# Side-chain replacements in a minibinder against chorismate mutase

## The starting interface

The starting design was a 65-residue helical minibinder against an actinomycete chorismate mutase. Every structure and binding effect described here was predicted by computation, and none was measured.

Target sequence: MRSLVVGGAVLAMLGLGAPAQAEGALDPLVGSAAERVVLSDQVAAAKWGTDSPIEDPEREQQVLDGVAARAVELGLDPEEATRVFRDQIEASKLVQRGLHAYWTAHPDQQPTERPDLGEIRPELDRLGEAILVQLRDTDELRDGPSCTGHLLSAYAHTAHDLDALHQAALGRATPSICS

Starting design: MTAKELYNYIKENIDDLTFTEFVAASIEAIKLSRTSEDPEYVLDEEFDDKLLDLYFEYSERQKKK

Structure prediction before any mutation:
């Protein structure tokens, strides 16, 4: 149908296909946050039965300093980036505390192997970089009136496969996304 | 409205909230806890743990529906 083809091109020019960064724009960011939340299971297991603390303010500050520096390189407001990444740190600690409490109460469910933090950290770094790039790429949407709706849609899509602990942690990871 | 007032609202109405309403309220409660005039509140692990407990409770109640 020649008119349907022409009509399709006109609809695209009128923006009926939605701007690419508007629709689904927060799904990658919320997805990366969820991957980081899930990866915290391995961080929790790596620390379990060791003297490595869940609360480590000095290391947390080192992470935030790196986030701020990288945000400047990306052209992203470093204060905004560190607020979002503080939420990532707190979400991770929530998972870790939740799992350590569970394993304390149910020793028969504790991990049987201890993952190596040195092997986990490159993946944490990759996810951190992804989050910063995704914050930059969504900067205008996150300042606009549609941000909350996109956030909740992305959360619902991502949380579908998460249990209550990880749903709570994802909620803790996301409050600064729509400032 | 304070973070504690919103937390209490969620807890008191937990059977009546849809998943989207529950999540939106929980995220707003975290946001309120961080925008308090008391900066120490942002580091209140007890509040985060209380919200975690609400997620467990909500999940259990949804399974029984």
């Amino acid at each position: 149908m020649r008119s349907l083809v022409v009509g399709g091109a006109v609809l695209a020019m009128l923006g009926l296909g939605a701007p690419a960064q508007a629709e689904g724009a927060l799904d990658p960011l919320v997805g990366s946050a969820a991957e980081r939340v899930v990866l915290s299971d391995q961080v929790a297991a790596a620390k379990w039965g060791t003297d490595s603390p869940i609360e480590d303010p000095e290391r947390e500050q080192q992470v935030l300093d790196g986030v701020a520096a990288r945000a400047v390189e990306l052209g992203l407001d470093p204060e905004e980036a560190t607020r979002v990444f503080r939420d990532q740190i707190e979400a991770s600690k929530l998972v870790q505390r939740g799992l350590h409490a569970y394993w304390t109460a149910h020793p028969d469910q504790q991990p049987t192997e201890r993952p190596d933090l040195g092997e986990i950290r490159p993946e944490l770094d990759r996810l951190g970089e992804a989050i910063l790039v995704q914050l930059r790429d969504t900067d205008e949407l996150r300042d606009g009136p549609s941000c909350t709706g996109h956030l909740l849609s992305a959360y619902a899509h991502t949380a579908h496969d998460l249990d209550a602990l990880h749903q709570a942690a994802l909620g803790r990871a996301t409050p600064s996304i729509c400032s | 409205m304070t973070a504690k007032e919103l937390y209490n609202y969620i807890k008191e109405n937990i059977d009546d909230l849809t998943f989207t309403e529950f999540v939106a309220a929980s995220i707003e409660a975290i946001k309120l806890s961080r925008t308090s005039e008391d900066p120490e509140y942002v580091l209140d692990e007890e509040f985060d743990d209380k919200l975690l407990d609400l997620y467990f409770e909500y999940s259990e109640r949804q399974k029984k529906k």

Binder helix 2 laid Phe19, Val23, Ala24, Ile27 and Ile30 along a surface that included target Leu152, Tyr155 and Pro175, while its Arg34 paired with target Asp87. On helix 3, Leu52, Tyr55 and Phe56 covered target Leu94, Ala164, Leu165, Gln167 and Ala168. Binder Asp48 and Asp49 formed salt bridges with target Arg172 and Arg97, respectively.

Each trial altered the binder and was compared with the template, meaning the best design up to that point.

## Nonpolar contacts of helices 2 and 3

Trial 1, Tyr55→Leu, was predicted to impair binding severely. The tyrosine had rested on target Gln167 and Ala168, and with leucine no reliable complex emerged. A shorter, branched side chain may have been unable to cover this patch as a flat ring did.

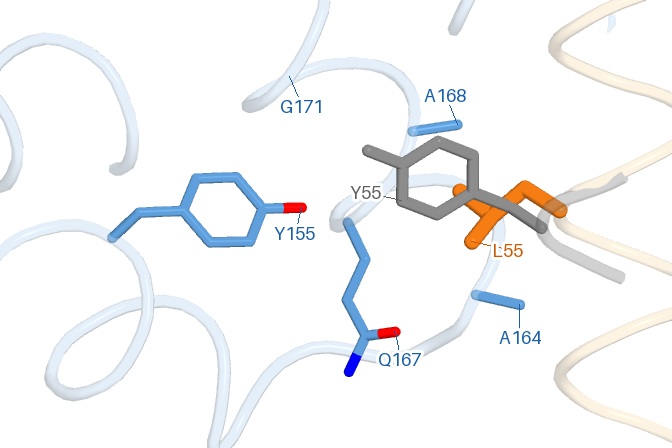
Tyr55→Leu near target Gln167 and Ala168, with the old side chain gray, the new one orange and target residues blue. Here and below, any dashes link polar atoms that lie close in one sampled model; the text follows the consensus of the predictions, so the two can differ.

In trial 2, the predicted effect of Ile27→Leu was negative. Both isomers lay against target Gly171 and Pro175, so the contacts did not explain the difference. Isoleucine's branch near the backbone may have fitted this shallow surface more closely.

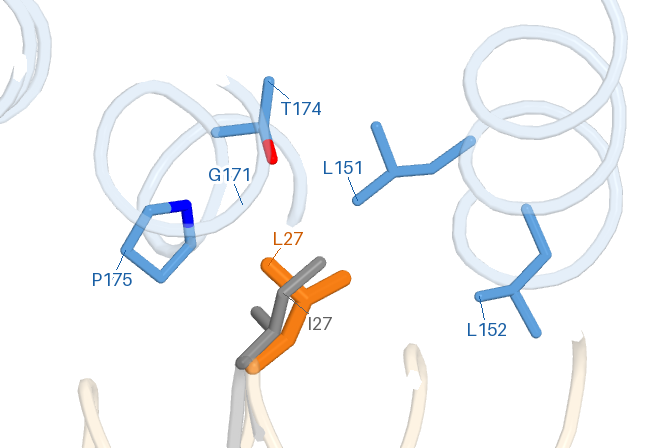
Ile27→Leu beside target Gly171 and Pro175, with the old binder overlaid on the new pose.

Phe19→Leu + Thr20→Pro, in trial 3, was predicted to be highly deleterious. Phe19 had packed against target Tyr155, Ala159 and Gln167, while Thr20 only grazed target Leu152. The variant's placement was uncertain. Either the missing ring or proline's constraint on the helix backbone could have been responsible.

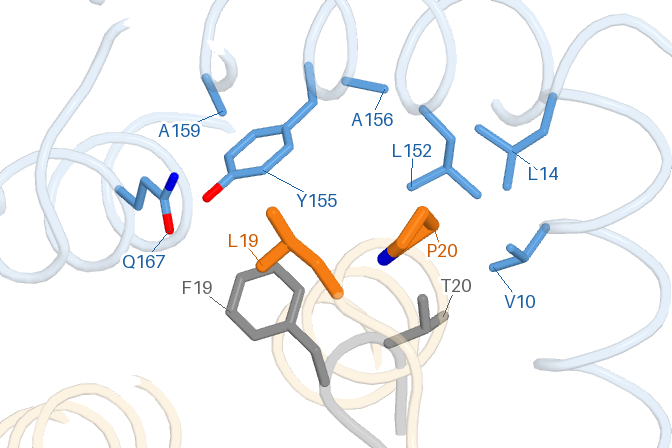
Phe19→Leu + Thr20→Pro near target Leu152, Tyr155, Ala159 and Gln167.

Trial 4 introduced Tyr55→Phe, which was predicted to improve binding greatly and became the template. The ring stayed on target Gln167 and Ala168 but shed a hydroxyl that had shown no hydrogen bond to the target, perhaps lowering the cost of burial. Elsewhere, binder Leu43 and Leu51 met target Arg172 and binder Arg34 moved away from that like charge, although Ile27 lost touch with target Gly171.

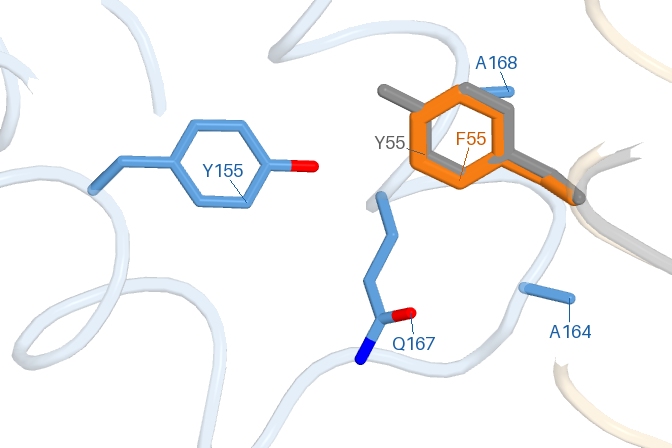
Tyr55→Phe beside target Gln167 and Ala168, with the old binder overlaid on the new pose.

## Position 55 and residues facing the target's N-terminus

For Glu21→Asp + Phe55→Glu, in trial 5, the predicted effect was strongly negative. Glu21 had lain against Leu11 and Leu16 in the target's hydrophobic N-terminal stretch, and Phe55 against target Gln167 and Ala168. No dependable pose remained. Putting a charge in the ring's place was a plausible cause, but the shortening at position 21 could not be excluded.

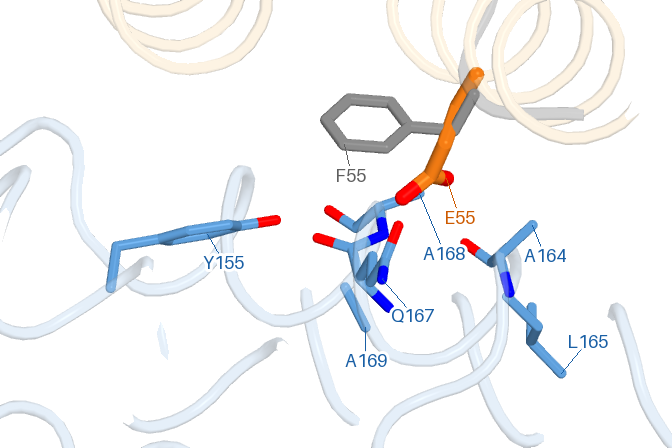
Phe55→Glu near target Ala164, Gln167 and Ala168, with the variant overlaid on the earlier pose.

Trial 6 made the single replacement Glu21→Tyr and was predicted to impair binding sharply. Although a ring might seem suited to target Leu11 and Leu16, which the glutamate had touched, the binder could no longer be placed reliably. The contacts offered no clear reason.

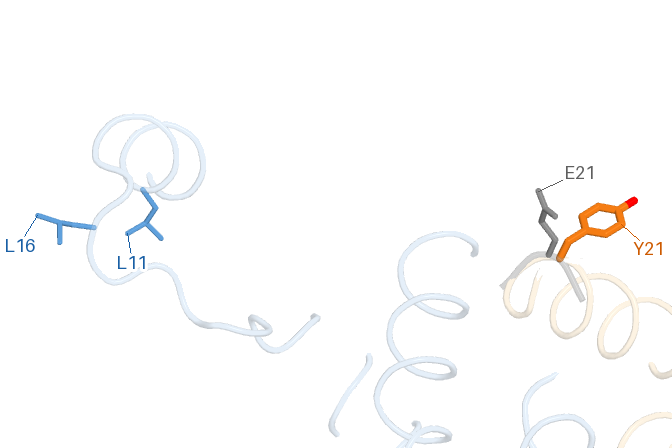
Glu21→Tyr near target Leu11 and Leu16.

Ala25→Leu + Phe55→Gln, tested in trial 7, was predicted to be very deleterious. Ala25 had only brushed target Leu14, whereas Phe55 had covered target Gln167 and Ala168. The resulting complex was too uncertain to interpret. A flexible amide may have been a poor substitute for the ring, or leucine may have crowded position 25.

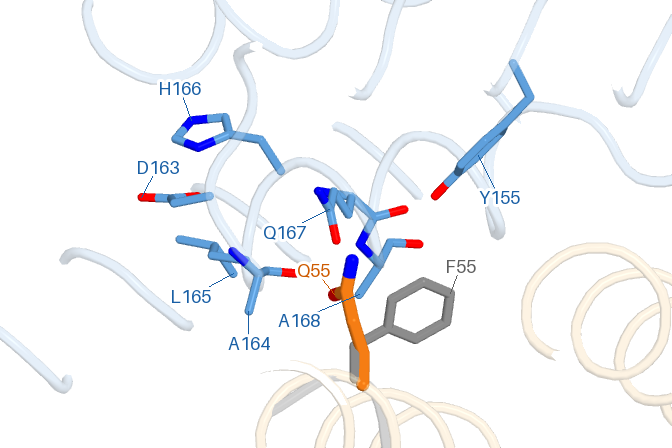
Phe55→Gln near target Ala164, Gln167 and Ala168, with the variant overlaid on the earlier pose.

## Around target Leu165 and Pro175

In trial 8, Leu52→Tyr had a large negative predicted effect. The leucine had nestled against target Leu94 and Leu165, and the tyrosine variant found no convincing pose. This aliphatic site probably had little room for a longer, rigid side chain with a polar tip.

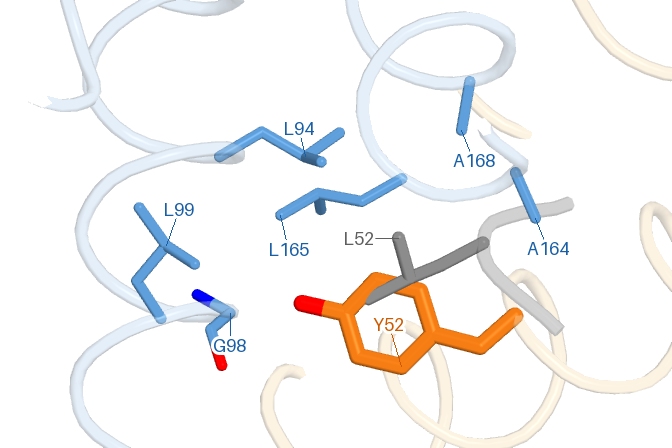
Leu52→Tyr near target Leu94, Leu165 and Ala168.

Lys31→Arg, in trial 9, was predicted to impair binding greatly. Lysine had packed on target Pro175, which arginine scarcely reached. Binder Arg34 also lost its hydrogen bond to target Ser176 and approached target Arg172, while binder Leu43 and Leu51 left that arginine. Since the charge was unchanged, side-chain shape seemed the likelier cause.

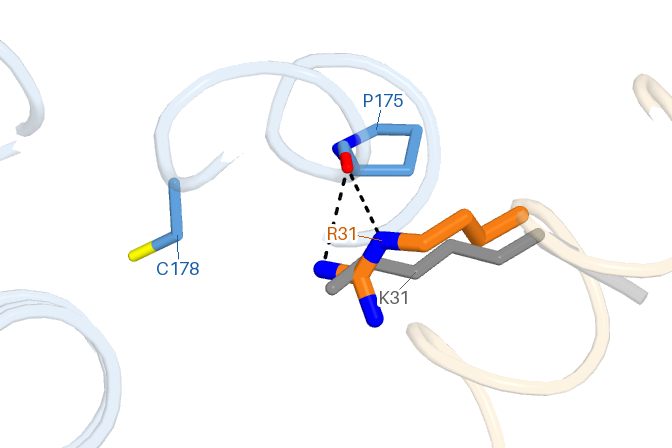
Lys31→Arg beside target Pro175 and Cys178.

Trial 10, Phe56→Val, was predicted to be strongly deleterious. Phenylalanine had spanned target Ala164 and Leu165, but valine made only glancing contact with the alanine, suggesting that it was too short for this patch. Binder Leu43 and Leu51 again withdrew from target Arg172, and binder Arg34 drew near it.

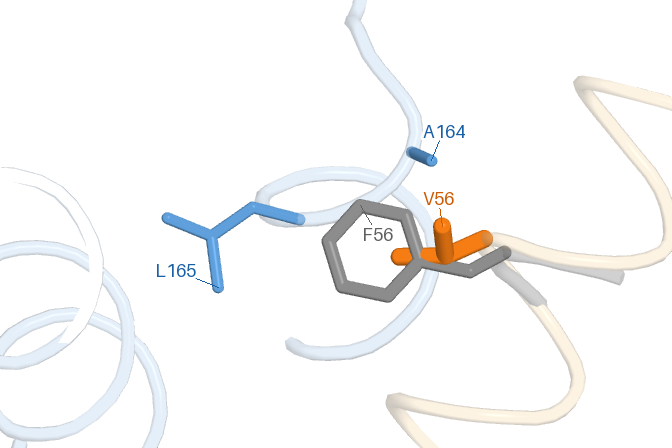
Phe56→Val beside target Ala164 and Leu165.

## Around target Ala168

The predicted effect of Phe55→Trp in trial 11 was strongly negative. The indole kept phenylalanine's contacts with target Gln167 and Ala168 and also reached target Tyr155. Binder Ile27 regained target Gly171, but binder Lys31, Leu43 and Glu45 lost their packing on target Pro175, Arg172 and Arg97, respectively. The larger ring may have shifted the binder, giving up distant contacts for local ones.

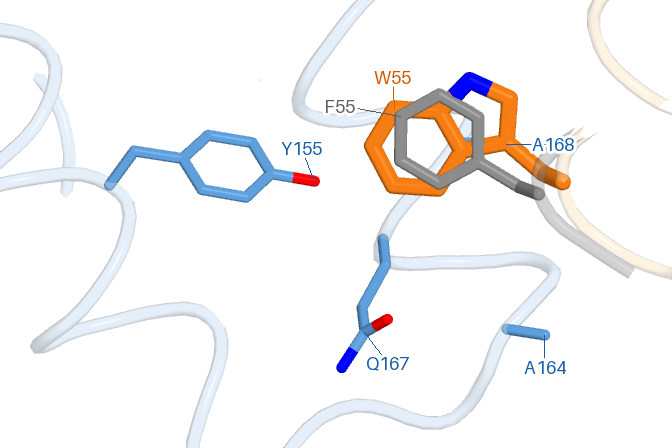
Phe55→Trp near target Tyr155, Gln167 and Ala168.

Trial 12, Ser26→Tyr, was predicted to improve binding and was carried into the template. Serine had made no persistent target contact. Tyrosine packed on target Ala168 and Gly171 and hydrogen-bonded to the Ala168 backbone, probably because these small residues left the main chain accessible. Binder Ile27 also returned to target Gly171. The gain came even though binder Leu43 and Leu51 left target Arg172 and binder Arg34 approached it, so those shifts alone did not decide an outcome.

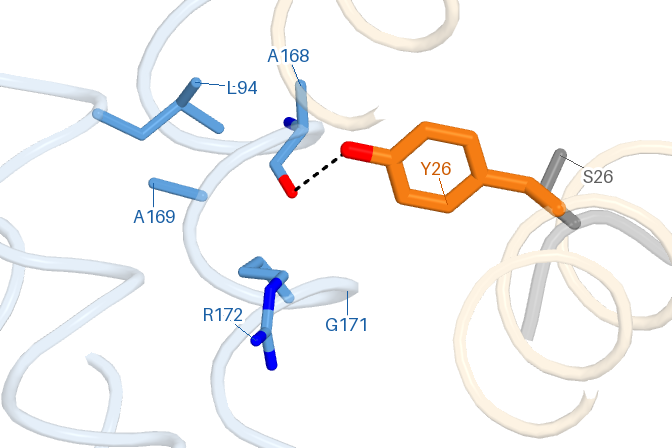
Ser26→Tyr beside target Ala168, Gly171 and Arg172.

## The charged patch and the far end of helix 3

In trial 13, Glu28→Met + Asp48→Glu was predicted to be beneficial, and both replacements entered the template. Position 28 had no lasting target contact before or after. Asp48 had paired with target Arg172, and the longer glutamate bridged both Arg172 and Arg97 while remaining near the like charge of target Glu90. Binder Arg34 gained packing on target Pro175. The added salt bridge was a plausible explanation, but neither replacement was tested alone.

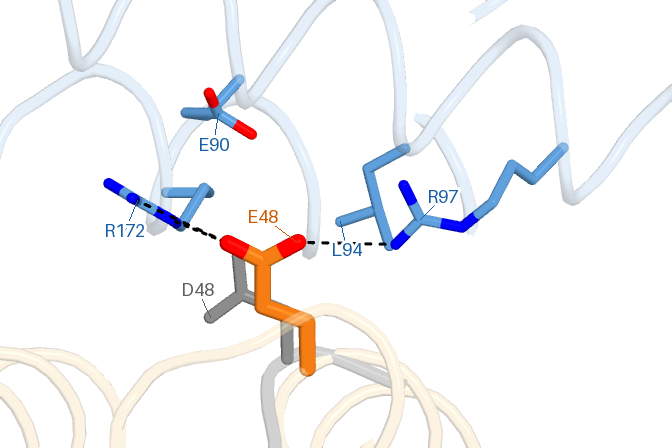
Asp48→Glu among target Glu90, Leu94, Arg97 and Arg172.

Glu48→Lys, in trial 14, was predicted to impair binding severely. The salt bridges to target Arg97 and Arg172 disappeared, leaving a positive charge beside Arg172. Binder Lys31 and Arg34 also came off target Pro175, and binder Glu45 stopped packing on target Arg97. The two arginines apparently mattered more than nearby target Glu90 in setting the preferred charge.

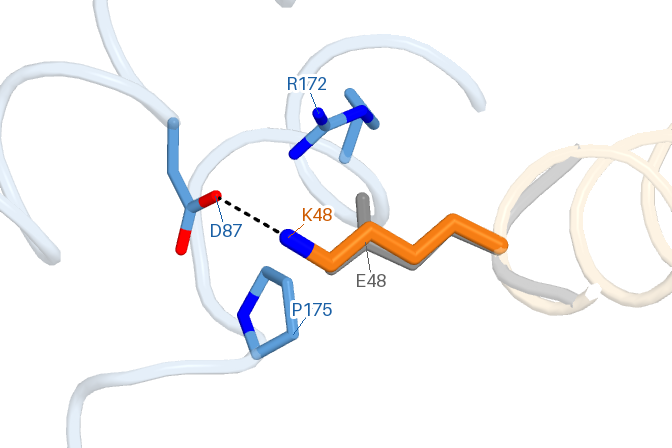
Glu48→Lys near target Asp87 and Arg172, with the old binder overlaid on the new pose.

Trial 15 combined Phe55→Tyr + Ser59→Val, which was predicted to be about neutral, and the template was retained. Tyrosine preserved the ring's packing and added hydrogen bonds to target Tyr155 and Gln167. Valine packed on target Ala164, which serine had only skimmed, and binder Phe19 exchanged target Gln167 for Ala156. Having partners may have made the hydroxyl more tolerable than in the starting design, or valine may have offset its cost.

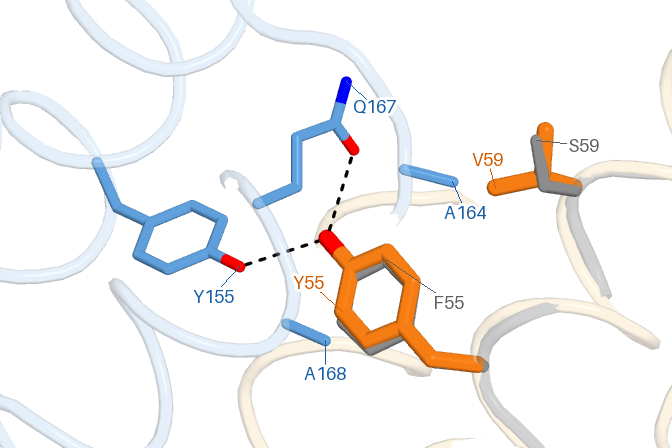
Phe55→Tyr + Ser59→Val near target Tyr155, Ala164 and Gln167, with the old binder overlaid on the new pose.

## The final design and the target's preferences

The best design came from trial 13 and carried Ser26→Tyr + Glu28→Met + Asp48→Glu + Tyr55→Phe. Its interface was modelled with confidence, and it was predicted to bind far better than the starting design.

Final design: MTAKELYNYIKENIDDLTFTEFVAAYIMAIKLSRTSEDPEYVLDEEFEDKLLDLFFEYSERQKKK

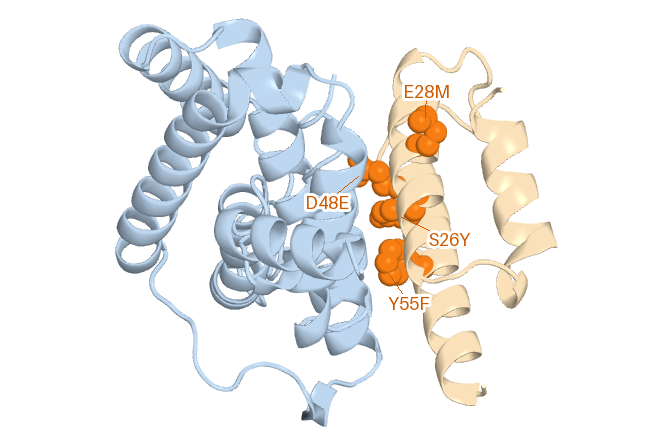
The final complex, with the target pale blue, the binder pale orange and side chains that differ from the start shown as orange spheres.

On binder helix 3, the predictions favored closely fitted nonpolar side chains: leucine at 52 against target Leu94 and Leu165, phenylalanine at 56 over Ala164 and Leu165, and a single aromatic ring at 55 over Gln167 and Ala168. Phenylalanine served best there, with tyrosine matching it only alongside Val59. Position 48 called for an acid, with glutamate reaching both target Arg97 and Arg172.

On helix 2, they favored tyrosine at 26 against the backbone of target Ala168, with isoleucine at 27 and lysine at 31 by target Pro175. Binder Phe19 on target Tyr155 and binder Arg34 paired with target Asp87 also contributed to the modelled interface, though neither was varied alone.

The predictions argued against extra bulk at 52 or 55, smaller aliphatic side chains at 55 or 56, tyrosine at 21 and a positive charge at 48. Glutamate or glutamine at 55 and proline at 20 were suspect, but appeared only in paired replacements. Even the conservative Ile27→Leu and Lys31→Arg were disfavored, suggesting that this surface required the right shape as well as the right chemistry.